Q: A phenylalanine sits in a surface loop of the target, a phosphotyrosine protein phosphatase I domain-containing protein from Clostridiaceae. A nanobody is modelled against that loop and its neighbours, with both chains numbered sequentially.

Target: MKMAFVCNGSSARAQMAAAIGREFFKDAEISAVGSLEGETLDPMVTKVLSEDGISTENLTLKTLFDMDFDLDYALIVGCDEGGCPLVFADKVIEWDFITNLKEQGEEAYVEAKNQLKEEIKKFYMETFAS

Starting nanobody: QVQLQESGGGLVQPGGSLRLSCAASGFTSSILLYRWYRQAPGEEREFVAFIFRSDGSTNYADSVKGRFTISRDNGKNTLYLQMNSLKPEDTAVYFCVASRANENASWGQGTQVTVSS

The two are predicted to dock like this:
């Protein structure tokens, strides 16, 4: 199963979602996708997730230009002023309420983490767990 | 709404060829990407190939590269999969898939391909 968490712009929310997603979807191939070239793992994402014991090691980071087109799920978790990313998957889900992290402090990262933990757990329970 | 109807499946010997067709009807002008998927008994659906409507660019799963060719006839809203050098492991139901950006894909009902000696 292939799954991508996708942002337009910075992939920080996608990175957070992908790390959380790995806790639920242990057999899935998961990537974090953004539109900016050369992005690395956001240190604040790692910091905030480590407080919950969630690892960010070996996250797959991609851009919209090298994103897979054979995805089973594409989950849009961040849009910017230019709109939402263009994605193709068997199923597309948009969470347009995840707190924007642009120029925000640690509190915004914690809020986005809590939103993503709740939504990813709900998605897992509704779709895969019986 | 987009409706997709596959045809051209059947029984073929190893090393043989088949050409699958997919007729698209309904609201097709917003489709940006066409794909072929396949599913063998008891397995998950597997990506085979895609073609972009706008520029005709293509990509293939490694398992079919050099053997399969995706193409389309824009004037007839028809998608094709030419399958050459068929192997027993290509046995599956083949699905035509149409996608708009940021929406769930539309799937055909599938056509059976069986490669058997």
């Amino acid at each position: 199963m292939k799954m991508a968490f996708v942002c337009n712009g910075s992939s920080a929310r996608a990175q957070m979602a992908a790390a959380i997603g790995r806790e639920f979807f242990k057999d899935a191939e998961i990537s974090a996708v953004g539109s900016l070239e050369g992005e690395t793992l956001d240190p604040m994402v790692t910091k905030v997730l480590s407080e919950d014991g969630i690892s960010t090691e070996n996250l797959t980071l991609k851009t919209l230009f090298d994103m897979d087109f054979d995805l089973d799920y594409a989950l849009i978790v961040g849009c910017d002023e230019g709109g939402c990313p263009l994605v193709f998957a068997d199923k597309v889900i948009e969470w347009d309420f995840i707190t924007n992290l642009k120029e925000q402090g640690e509190e915004a990262y914690v809020e986005a983490k809590n939103q993503l933990k709740e939504e990813i757990k709900k998605f897992y329970m509704e779709t895969f767990a019986s | 709404q987009v409706q997709l109807q596959e045809s051209g499946g059947g029984l073929v010997q190893p090393g043989g060829s088949l050409r699958l067709s997919c007729a698209a009807s309904g609201f097709t002008s917003s489709i940006l990407l066409y794909r072929w998927y396949r599913q063998a008994p008891g397995e998950e659906r597997e990506f085979v190939a895609f073609i972009f409507r706008s520029d005709g660019s293509t990509n293939y799963a490694d398992s079919v590269k050099g053997r399969f060719t995706i193409s389309r006839d824009n004037g007839k809203n028809t998608l094709y999969l030419q399958m050459n050098s068929l192997k027993p492991e290509d046995t599956a139901v083949y699905f035509c898939v149409a996608s708009r950006a940021n929406e769930n894909a539309s799937w055909g009902q599938g056509t059976q391909v069986t490669v058997s000696s």

What kind of evidence is there?

A: Every structure and every shift in binding is computed, and none is confirmed by measurement. Each candidate is compared with the parent sequence, the best design so far.

Q: Would S29->P, in CDR1, loosen the binder's grip?

A: Yes, its predicted grip loosens. S29 has no steady target contact, yet the proline candidate has no reliable pose. Proline may restrict the loop's backbone.

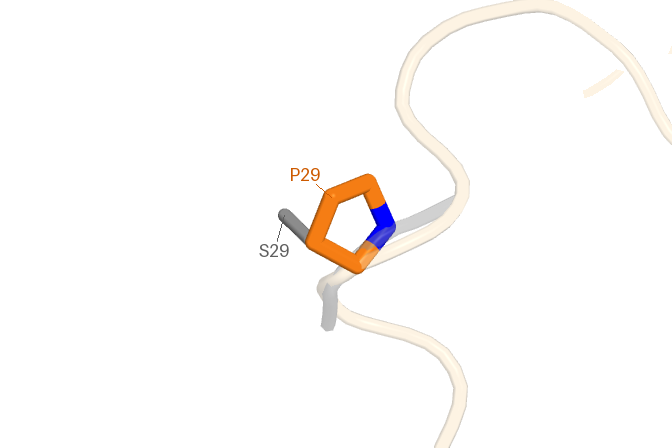
S29->P on the parent's pose, with old side chains gray, new ones orange and target residues blue, though none is near enough to draw here. These views use one predicted model apiece and draw its polar contacts as dashes; the text counts only contacts that most of the models share.

Q: With L32->E in CDR1 and D55->S in CDR2, is the binder less sticky?

A: No, it is predicted to be much stickier, and both changes are kept. Glutamate lies against target F88 as leucine does, perhaps through its methylenes, while position 55 has no lasting contact either way. The contacts don't explain the gain.

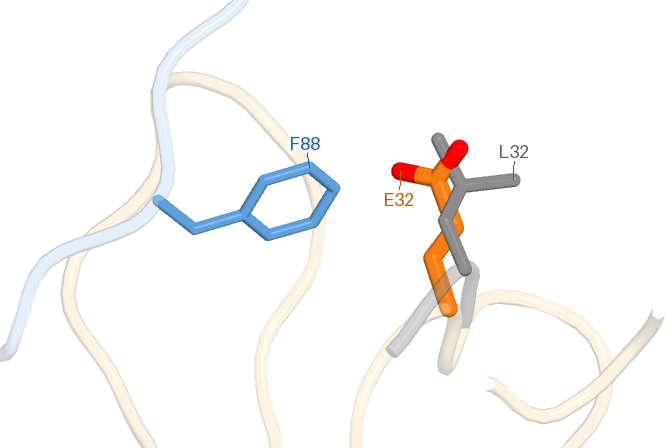
L32->E beside target F88.

Q: What does N104->K, in CDR3, do to complex formation?

A: It is predicted to be strongly disfavoured. N104 rests against target K91 and hydrogen-bonds to the backbone of target V92. Lysine yields no dependable pose, plausibly because it lacks the short amide and brings positive charge near K91.

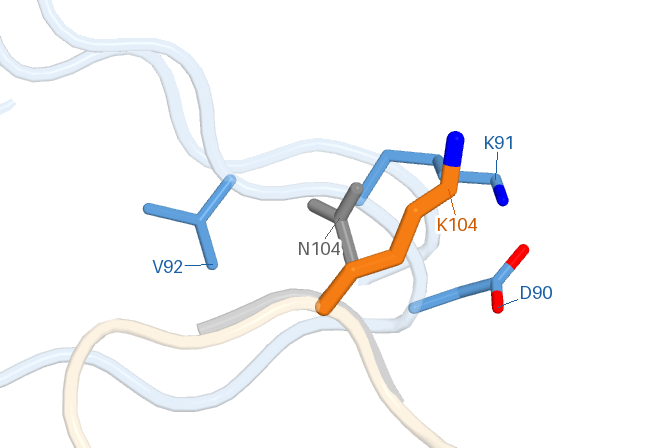
N104->K on the parent's pose, with target D90, K91 and V92.

Q: Would T58->S, in CDR2, cost grip?

A: No, the modelled grip tightens, and S58 joins the parent sequence. Neither residue holds a steady contact with the target, so the interface offers no explanation.

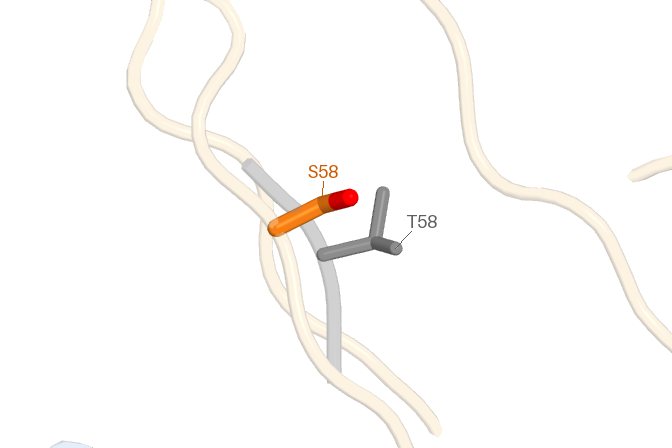
T58->S, with no target residue near enough to draw.

Q: Does L33->Y in CDR1, with N104->M and A105->R in CDR3, reduce stickiness?

A: Yes, sharply, in the prediction. In the parent sequence, L33 meets target F88, N104 bonds to target V92, and A105 nestles against target D90, pairing backbone to backbone. With three larger side chains no convincing pose emerges, and their effects cannot be separated.

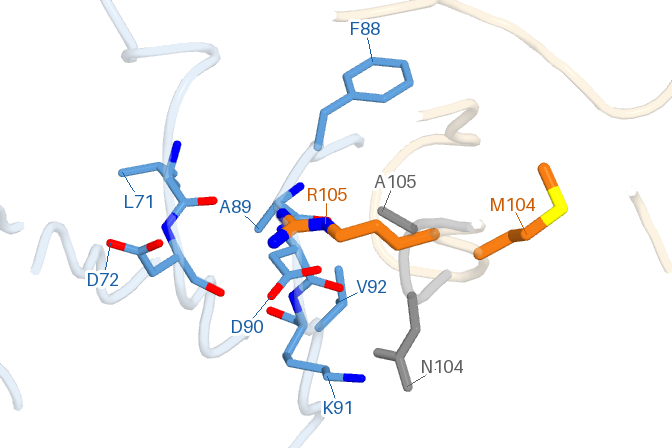
A105->R and N104->M on the parent's pose, near target D90, K91 and V92.

Q: How do L33->R in CDR1 and R100->P in CDR3 affect complex formation?

A: It is predicted to be heavily disfavoured. L33 leans on target F88, which R100 only grazes. The candidate's placement is uncertain, and either charge at a greasy contact or a stiffened CDR3 could be responsible.

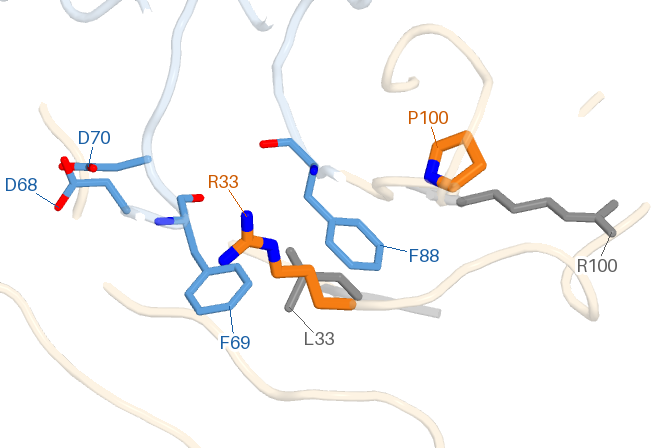
L33->R and R100->P on the parent's pose, near target F69 and F88.

Q: Would F50->S and F52->Y in CDR2, plus A105->G in CDR3, weaken the hold?

A: Yes, the predicted hold is far weaker, with no clear pose. Both binder phenylalanines cover target F69, and F52 also reaches target F88. Serine removes a ring, tyrosine adds a hydroxyl, and glycine may slacken the backbone paired with target D90.

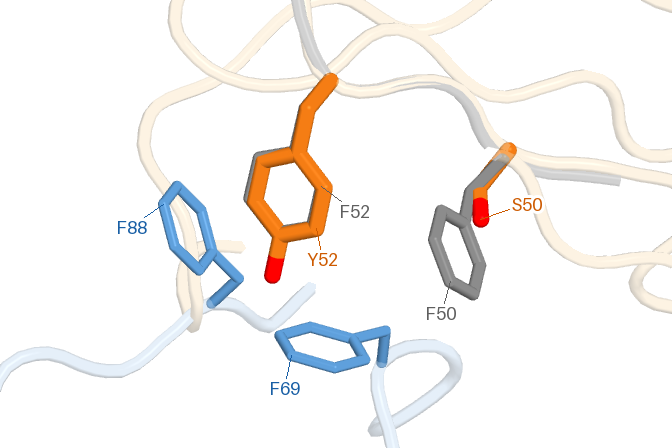
F52->Y and F50->S on the parent's pose, with target F69 and F88.

Q: Is the binder less sticky with L33->D alone?

A: Yes, much less, by prediction, and it finds no reliable pose. A short, charged side chain probably cannot replace leucine's hydrophobic contact with target F88.

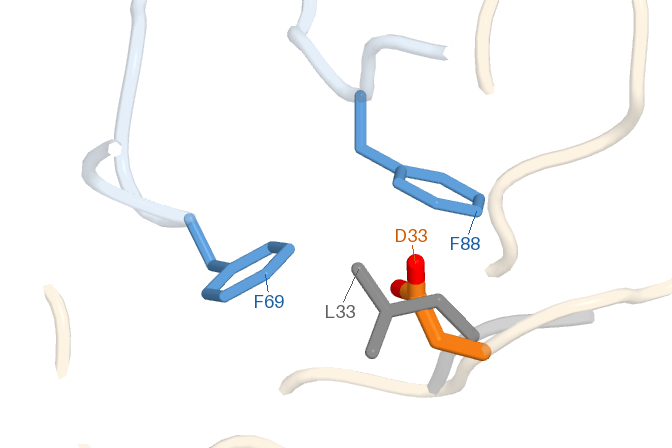
L33->D on the parent's pose, with target F69 and F88.

Q: What about complex formation with N102->T and E103->Q, both in CDR3?

A: It is predicted to be strongly disfavoured. N102's side chain hydrogen-bonds to the backbone of target P85 and V87. Threonine keeps the bonds to V87 but loses P85, while position 103 still only brushes target A89 and V92. The lost bond is a plausible cause, though the changes come together.

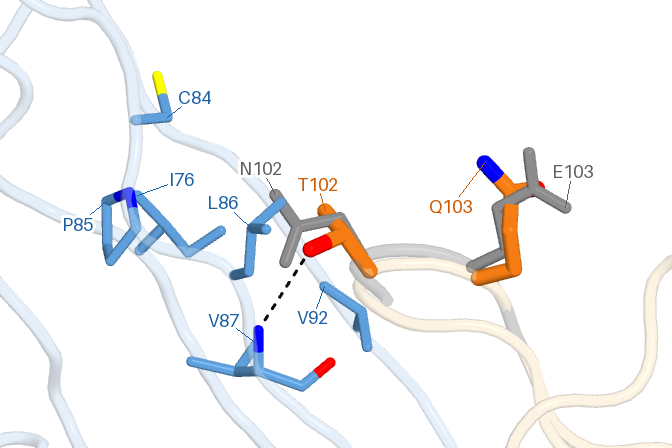
N102->T and E103->Q near target P85, V87 and V92.

Q: Would S99->M, in CDR3, loosen the grip?

A: Yes, the computed grip loosens greatly. Serine scarcely reaches target F88, whereas methionine presses on F88 and A89. However, binder Y37 loses its hydrogen bond to the backbone of target D70, so the added bulk may shift the fit.

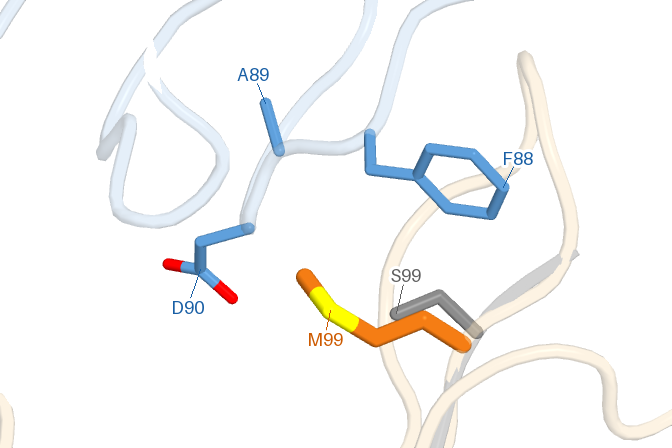
S99->M with target F88, A89 and D90.

Q: Does R35->S in CDR1, with S99->L and N102->L in CDR3, lower stickiness?

A: Yes, predicted stickiness falls steeply, and no pose is dependable. R35 and S99 touch the target only lightly in the parent sequence. Leucine cannot make N102's side-chain bonds to target P85 and V87, which may be part of the cost.

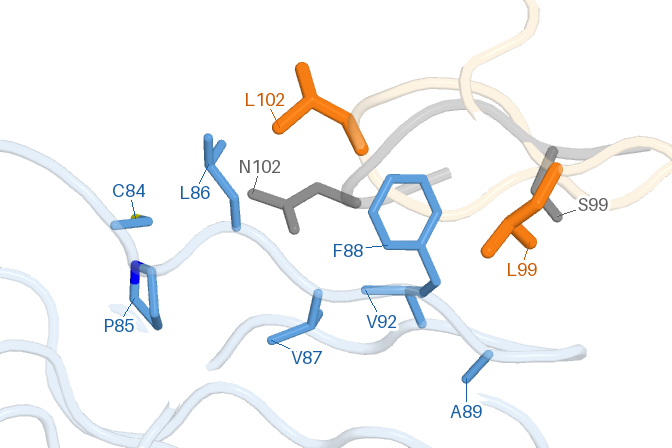
N102->L and S99->L on the parent's pose, near target P85, V87 and F88.

Q: How does complex formation respond to S30->G in CDR1, R53->W in CDR2 and S99->N in CDR3?

A: It is predicted to be favoured, and all three enter the parent sequence. Positions 30 and 53 make no steady contact before or after. N99 goes beyond serine's light touch, settling against target F88 and hydrogen-bonding to the backbone of target A89. A compact amide may suit this spot better than methionine, but its share is not isolated.

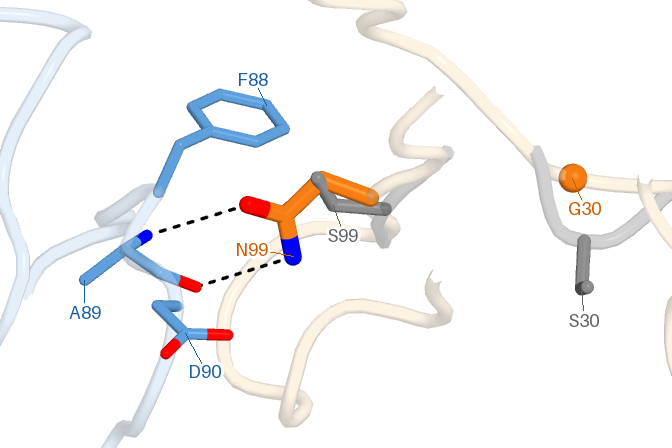
S99->N and S30->G, with target F88, A89 and D90.

Q: Would F50->K in CDR2 and N104->V in CDR3 cost grip?

A: Yes, a great deal in the model, which gives no trustworthy pose. Lysine replaces the ring on target F69, and valine has no polar group to bond with target V92. Either could matter.

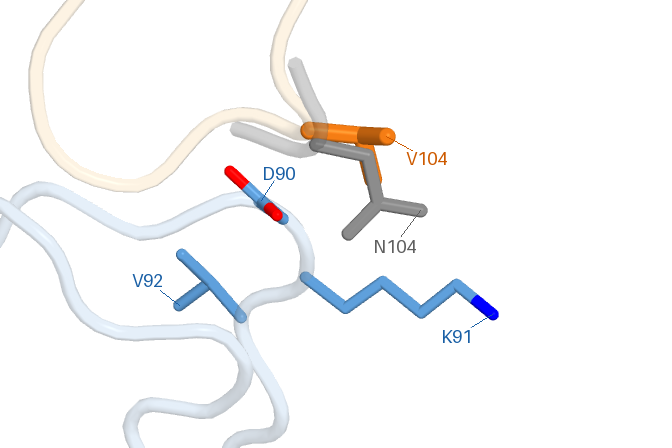
N104->V with target D90, K91 and V92.

Q: Is the binder less sticky with F50->D in CDR2, plus A101->P and N102->R in CDR3?

A: Yes, far less, as predicted, and its placement is unresolved. F50 covers target F69, A101 fits against target L86 and F88, and N102 touches L86 while bonding to P85 and V87. Two new charges and a rigid proline could disturb all these contacts.

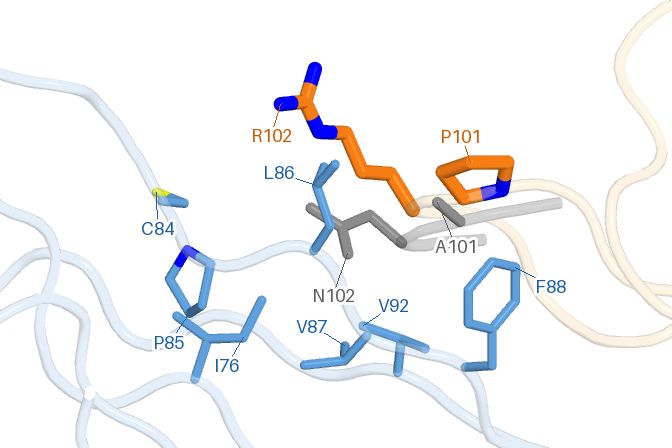
N102->R and A101->P on the parent's pose, near target P85, L86, V87 and F88.

Q: What do L33->F in CDR1 and F50->Y in CDR2 do to complex formation?

A: It is predicted to be strongly disfavoured. F33 touches target F69 as well as F88, and Y50 stays on F69, but binder N102 loses contact with target L86. The larger residues may nudge CDR3 out of place.

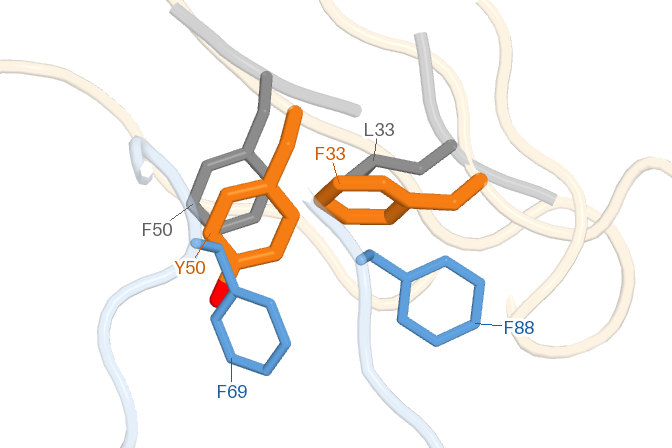
L33->F and F50->Y with target F69 and F88.

Q: Would L33->T loosen the grip?

A: Yes, the predicted grip loosens. Threonine still meets target F88, and binder N59 gains contact with target F69, but binder F52 leaves F88 and N102 leaves target L86. The smaller, more polar residue seems to support the surrounding fit less well.

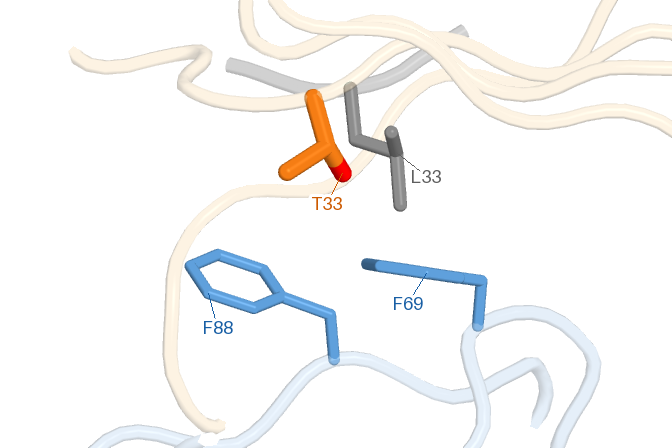
L33->T with target F69 and F88.

Q: Do L33->E in CDR1 and E103->L in CDR3 reduce stickiness?

A: Yes, predicted stickiness drops sharply, with no credible pose. E103 only skims target A89 and V92, while L33 sits on target F88. Charge at 33 is the likelier problem, judging by aspartate there, though this pair cannot establish it.

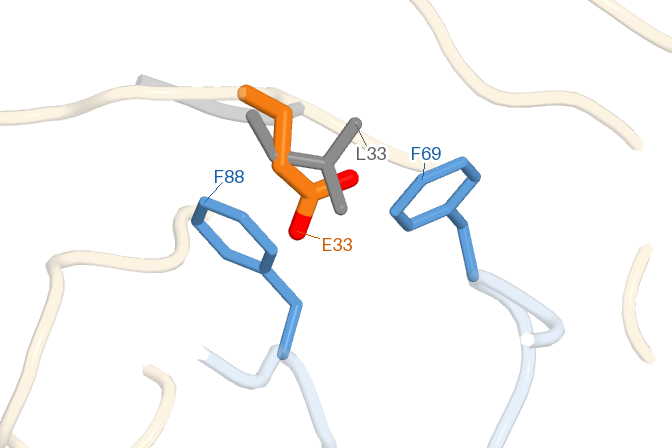
L33->E on the parent's pose, with target F69 and F88.

Q: Which design comes out best?

A: The one carrying S30->G, L32->E, R53->W, D55->S, T58->S and S99->N. It is predicted to bind far better than the start, with moderate confidence in its interface.

Final nanobody: QVQLQESGGGLVQPGGSLRLSCAASGFTSGIELYRWYRQAPGEEREFVAFIFWSSGSSNYADSVKGRFTISRDNGKNTLYLQMNSLKPEDTAVYFCVANRANENASWGQGTQVTVSS

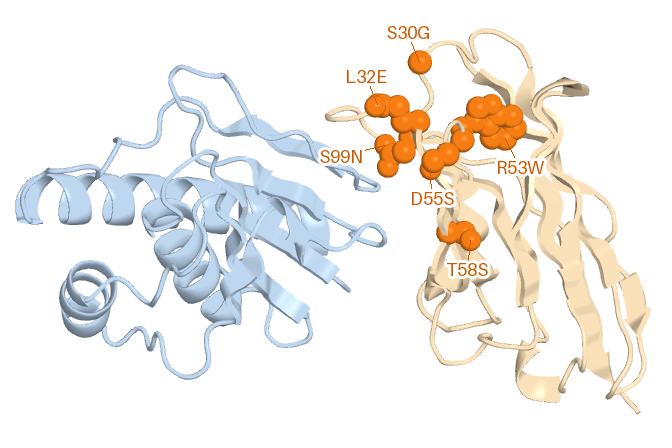
The final complex, target pale blue and binder pale orange, with side chains that differ from the start as orange spheres.

Q: What does this target want from a binder?

A: The predictions favour hydrophobic cover for target F69 and F88, supplied by binder L33, F50 and F52. Leucine at 33 beats every alternative tried, although several come with other changes. Glutamate is accommodated next door at 32.

Along target P85 to V92, they favour compact residues that hydrogen-bond to exposed backbone: asparagines at binder 99, 102 and 104, with alanines fitting closely at 101 and 105. In the final model, binder R35 also bonds to the backbone of target F69. The framework contributes too, with F47 against target D70, and W107 and R45 engaging target D90 through a hydrogen bond and a salt bridge.

The predictions argue against aspartate or threonine at binder 33, lysine at 104, methionine at 99 and proline at 29. Replacing F50 or N102 also fares poorly, though only in combinations. Extra contact alone does not ensure better predicted binding, especially when contacts elsewhere are lost.